# Helix by Helix: A Minibinder on a Ribosomal L7/L12-Type Domain

The most distinctive feature of this site is a tyrosine near the end of a target helix, offering the binder a broad aromatic face. The target is a ribosomal protein L7/L12 C-terminal domain-containing protein from Nocardioidaceae. Every verdict on binding below is computed from how a structure prediction model rates the interface; the structures are modelled too, and nothing here is measured.

Target sequence: MDSYLDARIAKLEEHVNWLYRQAGHTPPYSVAAAGAAAPGPLRPSEEVLAFIRADKVVHAVKQYRRETGDGLREAKRAVESFVAEYRAGRLR

Starting binder sequence: SEREWRALWRLGERAMADAPEHRAIFIEILRVYREGRRSPRVRARLSRIASPMITYLRMLLARSGDPARAASLRAQIEAFKRLRAFIGQ

Predicted starting complex, target first:
Amino acid sequence: MDSYLDARIAKLEEHVNWLYRQAGHTPPYSVAAAGAAAPGPLRPSEEVLAFIRADKVVHAVKQYRRETGDGLREAKRAVESFVAEYRAGRLR
Amino acid sequence: SEREWRALWRLGERAMADAPEHRAIFIEILRVYREGRRSPRVRARLSRIASPMITYLRMLLARSGDPARAASLRAQIEAFKRLRAFIGQ
Repeated sequence: MDSYLDARIAKLEEHVNWLYRQAGHTPPYSVAAAGAAAPGPLRPSEEVLAFIRADKVVHAVKQYRRETGDGLREAKRAVESFVAEYRAGRLR
Repeated sequence: SEREWRALWRLGERAMADAPEHRAIFIEILRVYREGRRSPRVRARLSRIASPMITYLRMLLARSGDPARAASLRAQIEAFKRLRAFIGQ
């Protein structure tokens, strides 16, 4: 329970850091190697989630890539994380 | 309480209607809170997200020359202050 909540909080911290950088200020959190690009979405889109609910992971990855422009490796990692959350009952 | 949680959710949606990135942060804090509210550690970590968001919004407000944007930023600041107070209960 706590490890998945910690991961969600870390993603929130990434988003706050990005907002600070866009405003030209020193980010408040220590996170490894934050890039210039916006962090990935905090939750899957409804379209991606629909594929996850249908257990169509390959389609979910393709849809996620279409929406984000991420490479295959990054998109698979993100979608697999969402699938794990869905199977644990933390996504609906 | 569930009533307060739902009221905050609606407040976030209204106050940040034109600020989707800020709204996503606000709502995700509420989601994590619902799942982790029994953990003082989780509550403390969430409060430490709400505080820097308030600071960030104040910095944007200080640079704002447009009255409509300033009013929106003040509403967003108030929303995050209420969220922080709720988490600290």

That tyrosine is Y20. In the starting design, binder residues P52, Y56 and M59 pack against it, and the backbone of P52 hydrogen-bonds to it. Further along lie the target's nonpolar I9, L12, V16 and L19, edged by charged D6, R8 and E13. Binder helices 2 and 3 cover this surface. Each round tests mutations on the best design so far.

## The L12 patch and the Y20 corner

Problem 1. Take I25A/E28A/I49F/Y56F. In the starting binder, I25 packs on target L12 and H15, E28 forms a salt bridge with R8 and covers L12 and L42, I49 packs on L12 and E13, and Y56 packs on L19, Y20 and A23. Does this set make the binder stick better to the target?

Solution. No, binding is predicted to get worse, so the start remains the best design so far. A25 and A28 only graze L12, and the R8 salt bridge is gone. F49 adds I9 and Y29, while F56 keeps its old contacts. Probably two small alanines together leave L12 poorly covered.

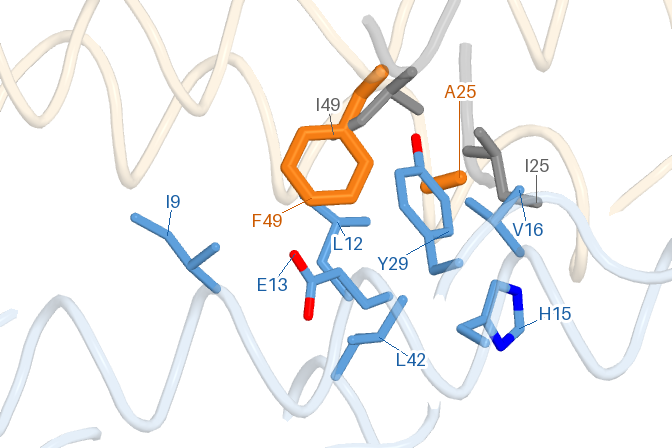
Binder mutations I49F and I25A near target L12, H15 and Y29, with old side chains gray, new ones orange and target residues blue. In every panel, a dashed line is a polar contact in that particular model; the discussion ignores those that don't recur across predictions.

Problem 2. Briefly: A19E/R31Q/Y56F/M59I and binding? A19 touches nothing on the target, R31 lies against R43 with like charge, Y56 packs on L19, Y20 and A23, and M59 packs on Y20 and H25.

Solution. No real effect is predicted, and the start is kept. Q31 hydrogen-bonds to R43, and F56 holds L19 and Y20 while its backbone gains a hydrogen bond to Y20. I59 keeps H25 but loses Y20, and E19 touches nothing. Relief of the like charge may be offset by the thinner cover on Y20.

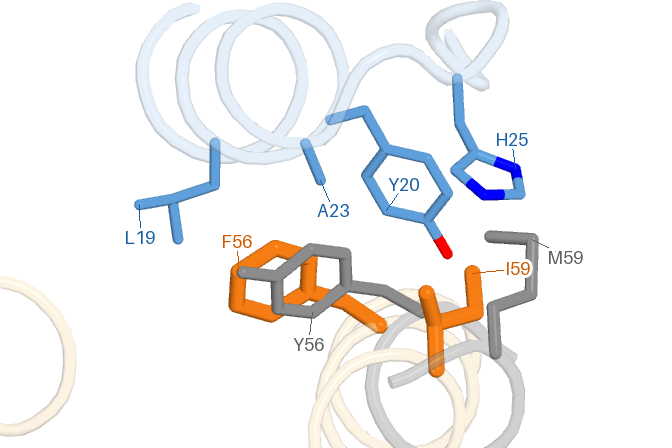
Binder mutations Y56F and M59I near target L19, Y20, A23 and H25.

## The P28 and Y29 loop

Problem 3. Classify R31W/P52I as affinity-enhancing, affinity-reducing or neutral. R31 sits beside like-charged R43; P52 packs on Y20 and P28, with its backbone hydrogen-bonded to Y20.

Solution. Predicted neutral; the start still leads. I52 keeps all of P52's contacts and adds Y29, but W31 only skims R8, R43 and R92, and binder R48 loses its backbone hydrogen bond to Y29. A large nonpolar ring among arginines probably gains little.

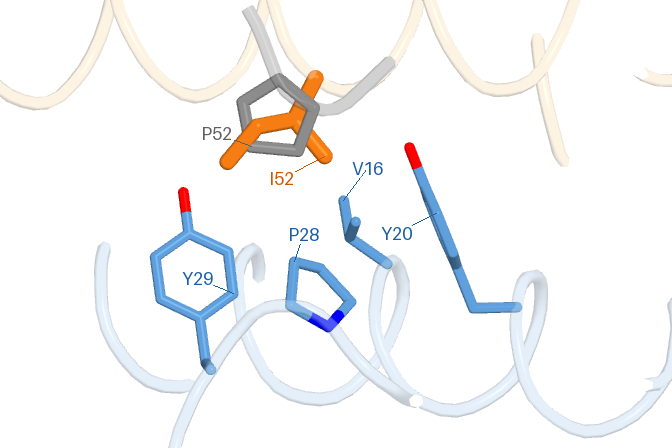
Binder mutation P52I near target Y20, P28 and Y29.

Problem 4. The same proline changes again, in P52V/R63E. R63 hydrogen-bonds through its side chain to H25 and to the backbone of A23. Does this pair make the binder stick better?

Solution. Yes, binding is predicted to improve, and P52V/R63E becomes the best design so far. V52 keeps the backbone hydrogen bond to Y20 and packs on P28 and Y29. E63 keeps H25 but gives up A23. Elsewhere, R48 now packs on Y29 and the backbone of Y56 bonds to Y20. A nonpolar side chain against Y29 may help, but I52 made that contact without a gain, so the cause stays open.

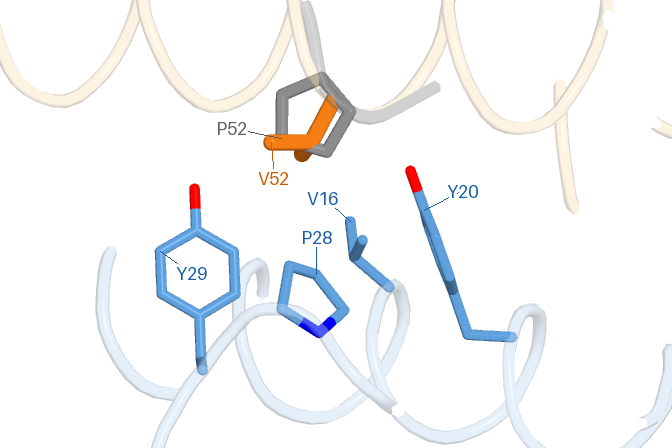
Binder mutation P52V near target Y20, P28 and Y29.

## The long helix face, from L5 to L19

Problem 5. Briefly: A24W/G36F/V52M/M53Y and binding? A24 lies loosely near L42 and G36 near L5. V52 packs on P28 and Y29 with its backbone bonded to Y20, and M53 packs on V16 and L19.

Solution. Strongly impaired, by prediction, so the mutations are dropped. W24 reaches L12 and H15, F36 reaches L5, and M52 keeps V52's contacts, but Y53 loses V16. The whole pose shifts: H22 loses L19 and I29 loses L12. Large rings at formerly small positions 24 and 36 plausibly push the helices out of place.

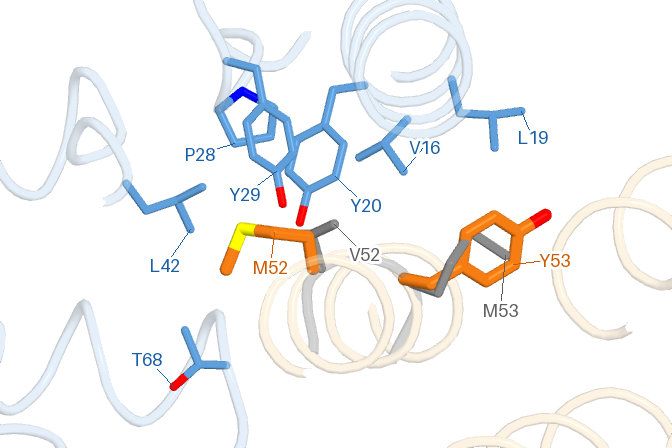
Binder mutations V52M and M53Y near target V16, L19, P28 and Y29, with the old binder laid onto the new pose.

Problem 6. Classify L46I/I49V as affinity-enhancing, affinity-reducing or neutral. L46 lies loosely by I9 and L12; I49 packs on L12 and E13.

Solution. Predicted neutral, and not carried forward. I46 settles on I9, whereas V49 makes only light contact with L12, E13, V16 and Y29. R41 gains a salt bridge with D2, and V42 loses I9. The smaller valine probably gives back what is gained elsewhere.

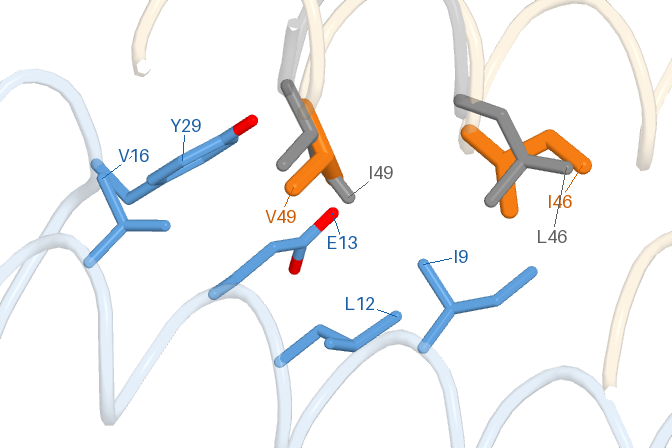
Binder mutations I49V and L46I near target I9, L12, E13 and Y29.

Problem 7. Does R31Q/R45I/R48L/V52I make the binder stick better? R31 again neighbours R43, R45 forms salt bridges with D6 and E13 and packs on I9, R48 packs on Y29, and V52 sits by P28 and Y29.

Solution. No, binding is predicted to stay roughly where it was, and the best design so far stands. I45 keeps I9 but loses both salt bridges, and L48 loses Y29. In return, Q31's side chain hydrogen-bonds to the backbone of R90 and I52 adds packing on Y20. These gains may balance the lost charge pairs.

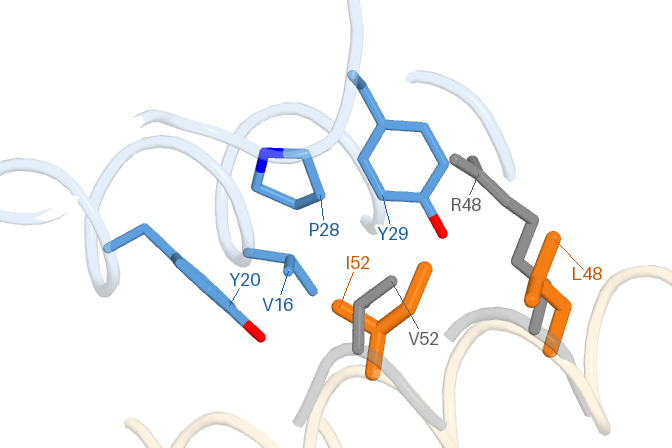
Binder mutations V52I and R48L near target Y20, P28 and Y29.

Problem 8. Briefly: I25R/V42W/R48M/M59I and binding? I25 packs on L12 and H15, V42 on I9, R48 on Y29, and M59 on Y20 and H25.

Solution. Strongly impaired, by prediction; all four are set aside. Yet R25 touches L12, H15 and L19 and hydrogen-bonds to the backbone of H15, W42 covers D2, L5 and I9, and M48 keeps Y29. Only I59 loses a partner, Y20, while E35 loses L5. The contacts do not explain so large a drop, though a charge placed against leucines may be costly.

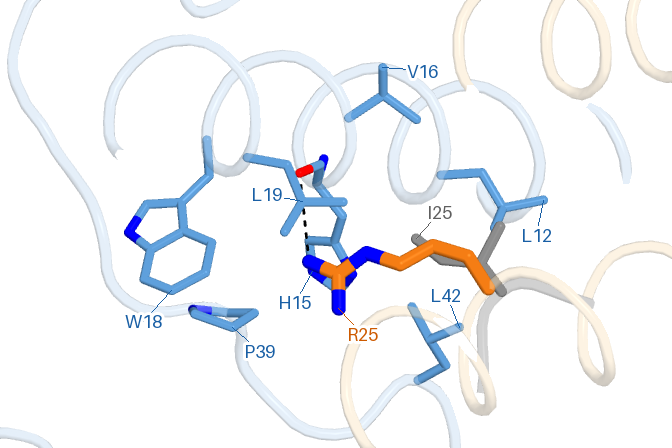
Binder mutation I25R near target L12, H15 and L19.

## The R8 edge and its neighbours

Problem 9. Classify I29M/R41I as affinity-enhancing, affinity-reducing or neutral. I29 packs on L12; R41 has no steady target contact in the best design so far.

Solution. Predicted neutral, so nothing is carried forward. M29 still packs on L12, I41 finds M1, and R48's side chain hydrogen-bonds to the backbone of P28. Replacing one nonpolar side chain with another at L12 probably changes little.

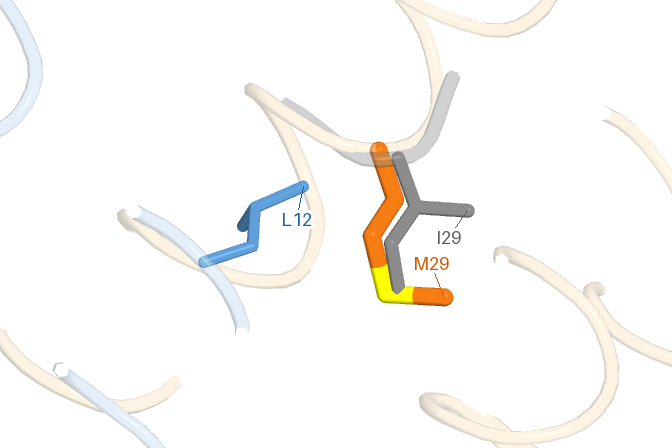
Binder mutation I29M near target L12.

Problem 10. Does V32I/E35N/M59R/E63Q make the binder stick better? V32 packs on R8 and I9. E35 packs on L5 and R90 and forms salt bridges with R8 and R90. M59 packs on Y20 and H25, and E63 hydrogen-bonds to H25.

Solution. No, predicted binding hardly moves, and the earlier design is retained. I32 adds L12, but N35 keeps only L5, R59 loses Y20, and Q63 merely lies near H25. I29 also loses L12. The larger I32 may partly make up for the missing salt bridges.

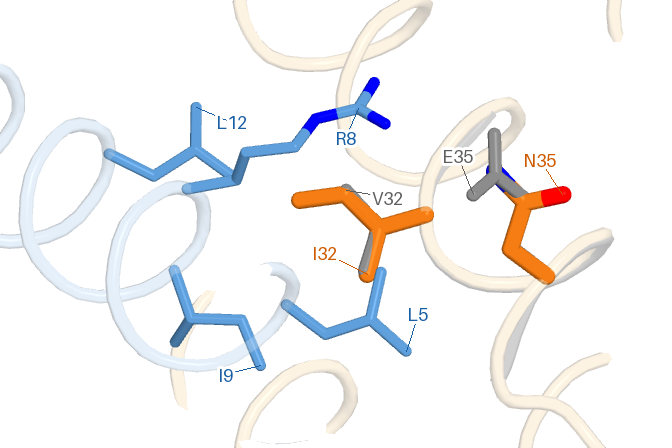
Binder mutations V32I and E35N near target L5, R8, I9 and L12, with the old binder laid onto the new pose.

Problem 11. Briefly: E28R/V52I and binding? E28 forms a salt bridge with R8 and packs on L12 and L42; V52 packs on P28 and Y29.

Solution. No effect is predicted, and the pair is not kept. R28 holds L12 but loses L42 and, being positive, cannot pair with R8. I52 adds Y20, R41 gains a salt bridge with D2, and R48 loses Y29. Gains and losses plausibly cancel.

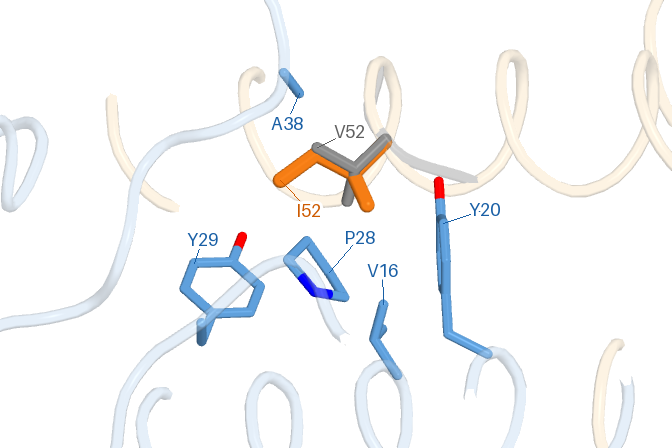
Binder mutation V52I near target Y20, P28 and Y29, with the old binder laid onto the new pose.

Problem 12. Classify R31W/V32D/M53D/Y56M as affinity-enhancing, affinity-reducing or neutral. R31 lies by R43, V32 packs on R8 and I9, M53 on V16 and L19, and Y56 on L19 and Y20, with its backbone bonded to Y20.

Solution. Predicted strongly affinity-reducing; the best design so far is unchanged. D32 forms a salt bridge with R8 but gives up I9, D53 barely reaches V16, and W31 touches nothing, while M56 keeps Y56's contacts. The pose shifts, and E28 loses L12 and L42. Acidic side chains facing nonpolar residues are a likely cause.

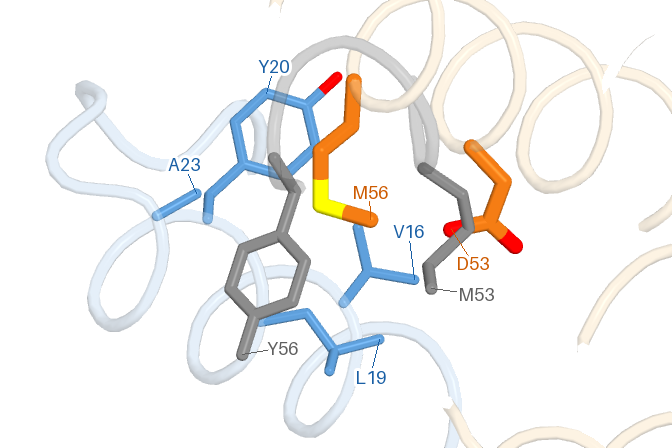
Binder mutations Y56M and M53D near target V16, L19 and Y20.

## Where Y29, Y20 and L12 meet the binder

Problem 13. Does R48D/V52H/Y56F/M59I make the binder stick better? R48 packs on Y29, V52 on P28 and Y29, Y56 on L19 and Y20, and M59 on Y20 and H25.

Solution. No, binding is predicted to stay about level, and the set is not adopted. D48 hydrogen-bonds to Y29, H52 keeps all of V52's contacts, F56 adds A23, and I59 loses Y20. Since F56 packs well without the tyrosine's hydroxyl, that group is probably not essential.

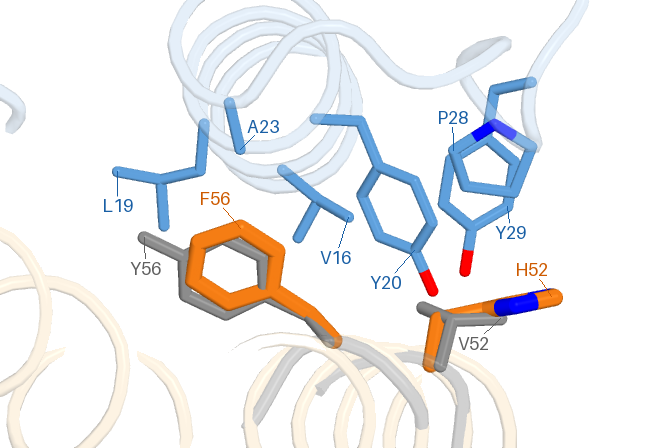
Binder mutations V52H and Y56F near target L19, Y20, P28 and Y29.

Problem 14. Briefly: I25A/I49L/Y56L/A70R and binding? I25 packs on L12 and H15, I49 on L12 and E13, and Y56 on L19 and Y20; A70 has no target contact.

Solution. Improved, by prediction, and all four mutations join the best design so far. L49 covers V16 and Y29 as well as L12 and E13. L56 keeps Y56's packing and backbone hydrogen bond. A25 only grazes L12 and H15, but E21 now packs on H15 and W18, and its backbone bonds to H15. R70 touches nothing. The wider nonpolar contact from L49 is a plausible source of the gain, though no round isolates it.

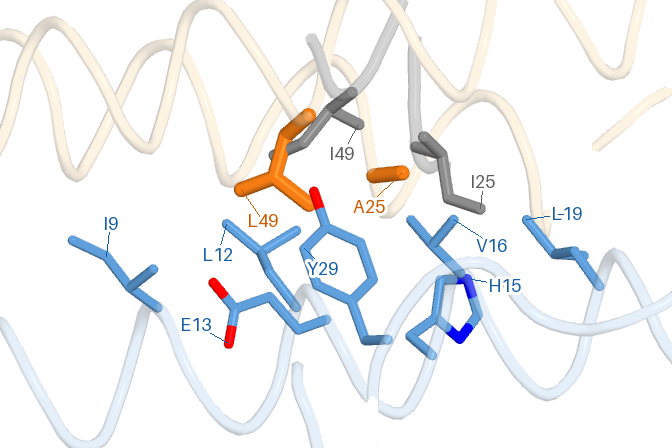
Binder mutations I49L and I25A near target L12, H15, V16 and Y29.

## The H15 and W18 end, and across to Y20

Problem 15. Classify E21A/F86Y as affinity-enhancing, affinity-reducing or neutral. E21 packs on H15 and W18 and its backbone bonds to H15; F86 touches nothing on the target.

Solution. Predicted neutral, so E21 and F86 stay. A21 loses the packing but keeps the backbone hydrogen bond, and Y86 still makes no contact. The side chain at 21 probably contributes little.

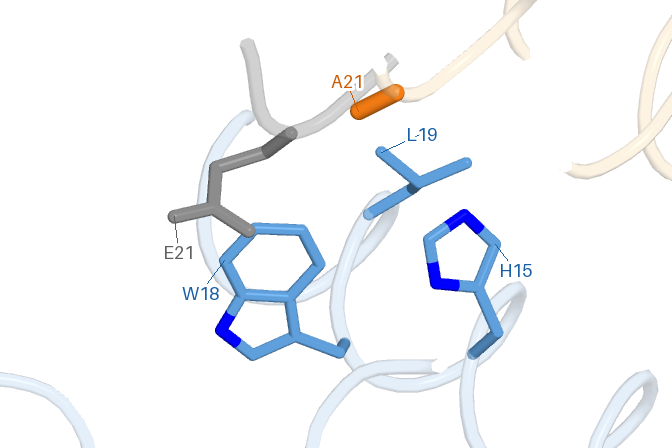
Binder mutation E21A near target H15 and W18.

Problem 16. Does R23L/R31Y/L46F/L56I make the binder stick better? R23 has no target contact, R31's side chain hydrogen-bonds to the backbone of R90, L46 lies loosely by I9 and L12, and L56 packs on L19 and Y20.

Solution. No, binding is predicted to become far worse, and the set is rejected. F46 packs on I9 and L12, and Y31 on R90 without the hydrogen bond. I56 trades L19 for A23 and H25, and L23 touches nothing. Meanwhile V32 loses I9, E35 loses L5 and L49 loses V16. The bulkier F46 may crowd its neighbours.

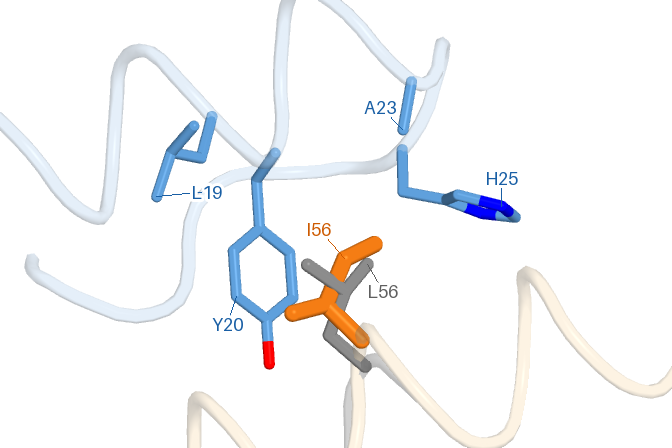
Binder mutation L56I near target L19, Y20, A23 and H25.

Problem 17. Briefly: E21A/G88A and binding? E21 has the contacts described in round 15, and G88 touches nothing.

Solution. No effect is predicted, and neither mutation is kept. A21 again retains only the backbone bond to H15, A88 makes no contact, and R48 loses its hydrogen bond to the backbone of P28. This fits a minor role for the side chain at 21.

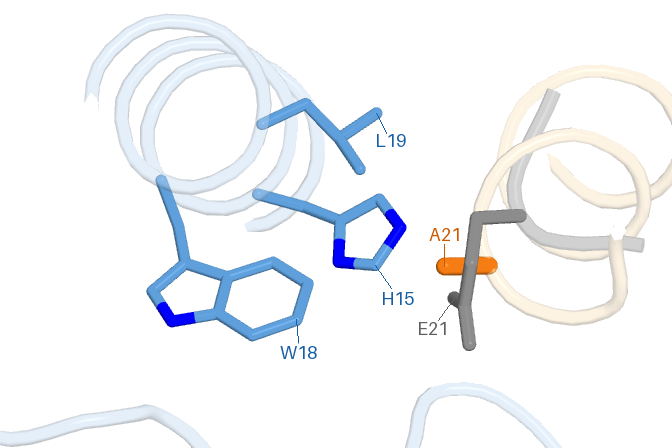
Binder mutation E21A, here from the pair with G88A, near target H15 and W18.

Problem 18. Classify E21S/I29V/R31S/M53V as affinity-enhancing, affinity-reducing or neutral. E21 packs on H15 and W18, I29 on L12, and M53 on V16 and L19; R31 hydrogen-bonds to the backbone of R90.

Solution. Predicted neutral, and the best design so far holds. S21 keeps the backbone bond, V29 keeps L12, S31 hydrogen-bonds to R8, and V53 keeps V16 but loses L19. R48 loses P28 and Y29. Positions 29 and 53 stay nonpolar, which may be why little changes.

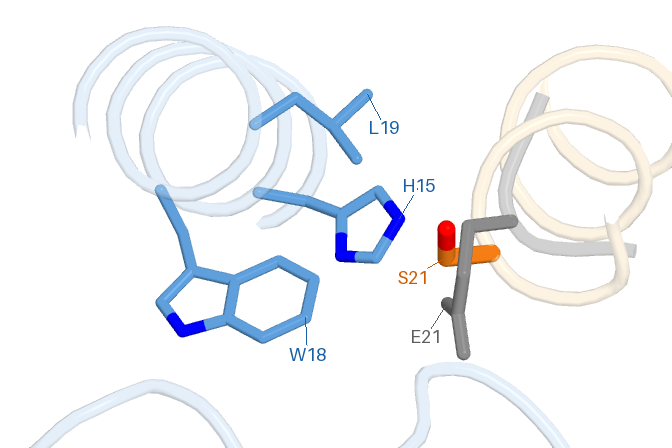
Binder mutation E21S near target H15 and W18.

## The overall best design

The overall best is the design from round 14: the start plus P52V/R63E and I25A/I49L/Y56L/A70R. It is predicted to bind far better than the start, though whether it binds at all is unknown.

Final binder sequence: SEREWRALWRLGERAMADAPEHRAAFIEILRVYREGRRSPRVRARLSRLASVMITLLRMLLAESGDPARRASLRAQIEAFKRLRAFIGQ

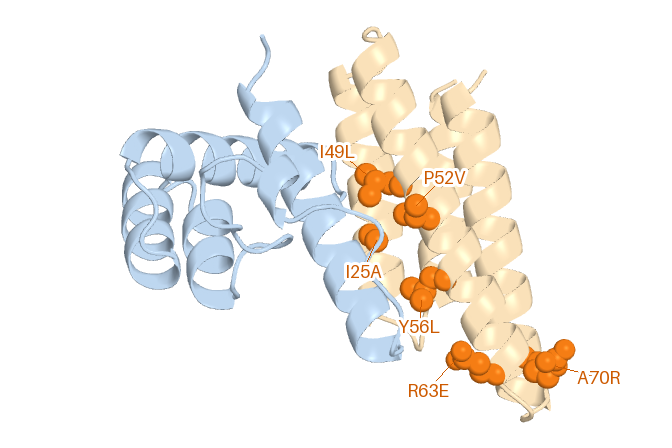
The whole final complex, target pale blue and binder pale orange, with the side chains that differ from the start shown as orange spheres.

## What this target wants from a binder

The predictions favor a nonpolar strip along I9, L12, V16 and L19, carried by binder positions 29, 32, 49 and 53. Isoleucine, methionine and valine all serve at 29, and valine or isoleucine at 32. Leucine at 49 belongs to the best design, and methionine or valine suits 53. Aspartate at 32 and 53 came with a large predicted loss, as did arginine at 25, each time alongside other mutations. Alanine at 25 appears in both a losing and a winning set, so its effect depends on its surroundings or its companions.

Around Y20, P28 and Y29, position 52 tolerates valine, isoleucine or histidine, and its backbone bond to Y20 survives every change tried. Position 56 accepts tyrosine, phenylalanine or leucine; isoleucine and methionine appear only in losing sets, so they remain unproven rather than excluded.

Charge at the edge helps less clearly. Acidic residues at 28 and 35 can pair with R8, and R45 with D6 and E13, yet sets that lose these bridges often score level. At 21, the side chain seems replaceable. The plainest caution concerns bulk: large aromatics at 24, 36, 42 and 46 occur only in sets with large predicted losses, so those positions are best kept modest in size, even though no round tests any of them alone.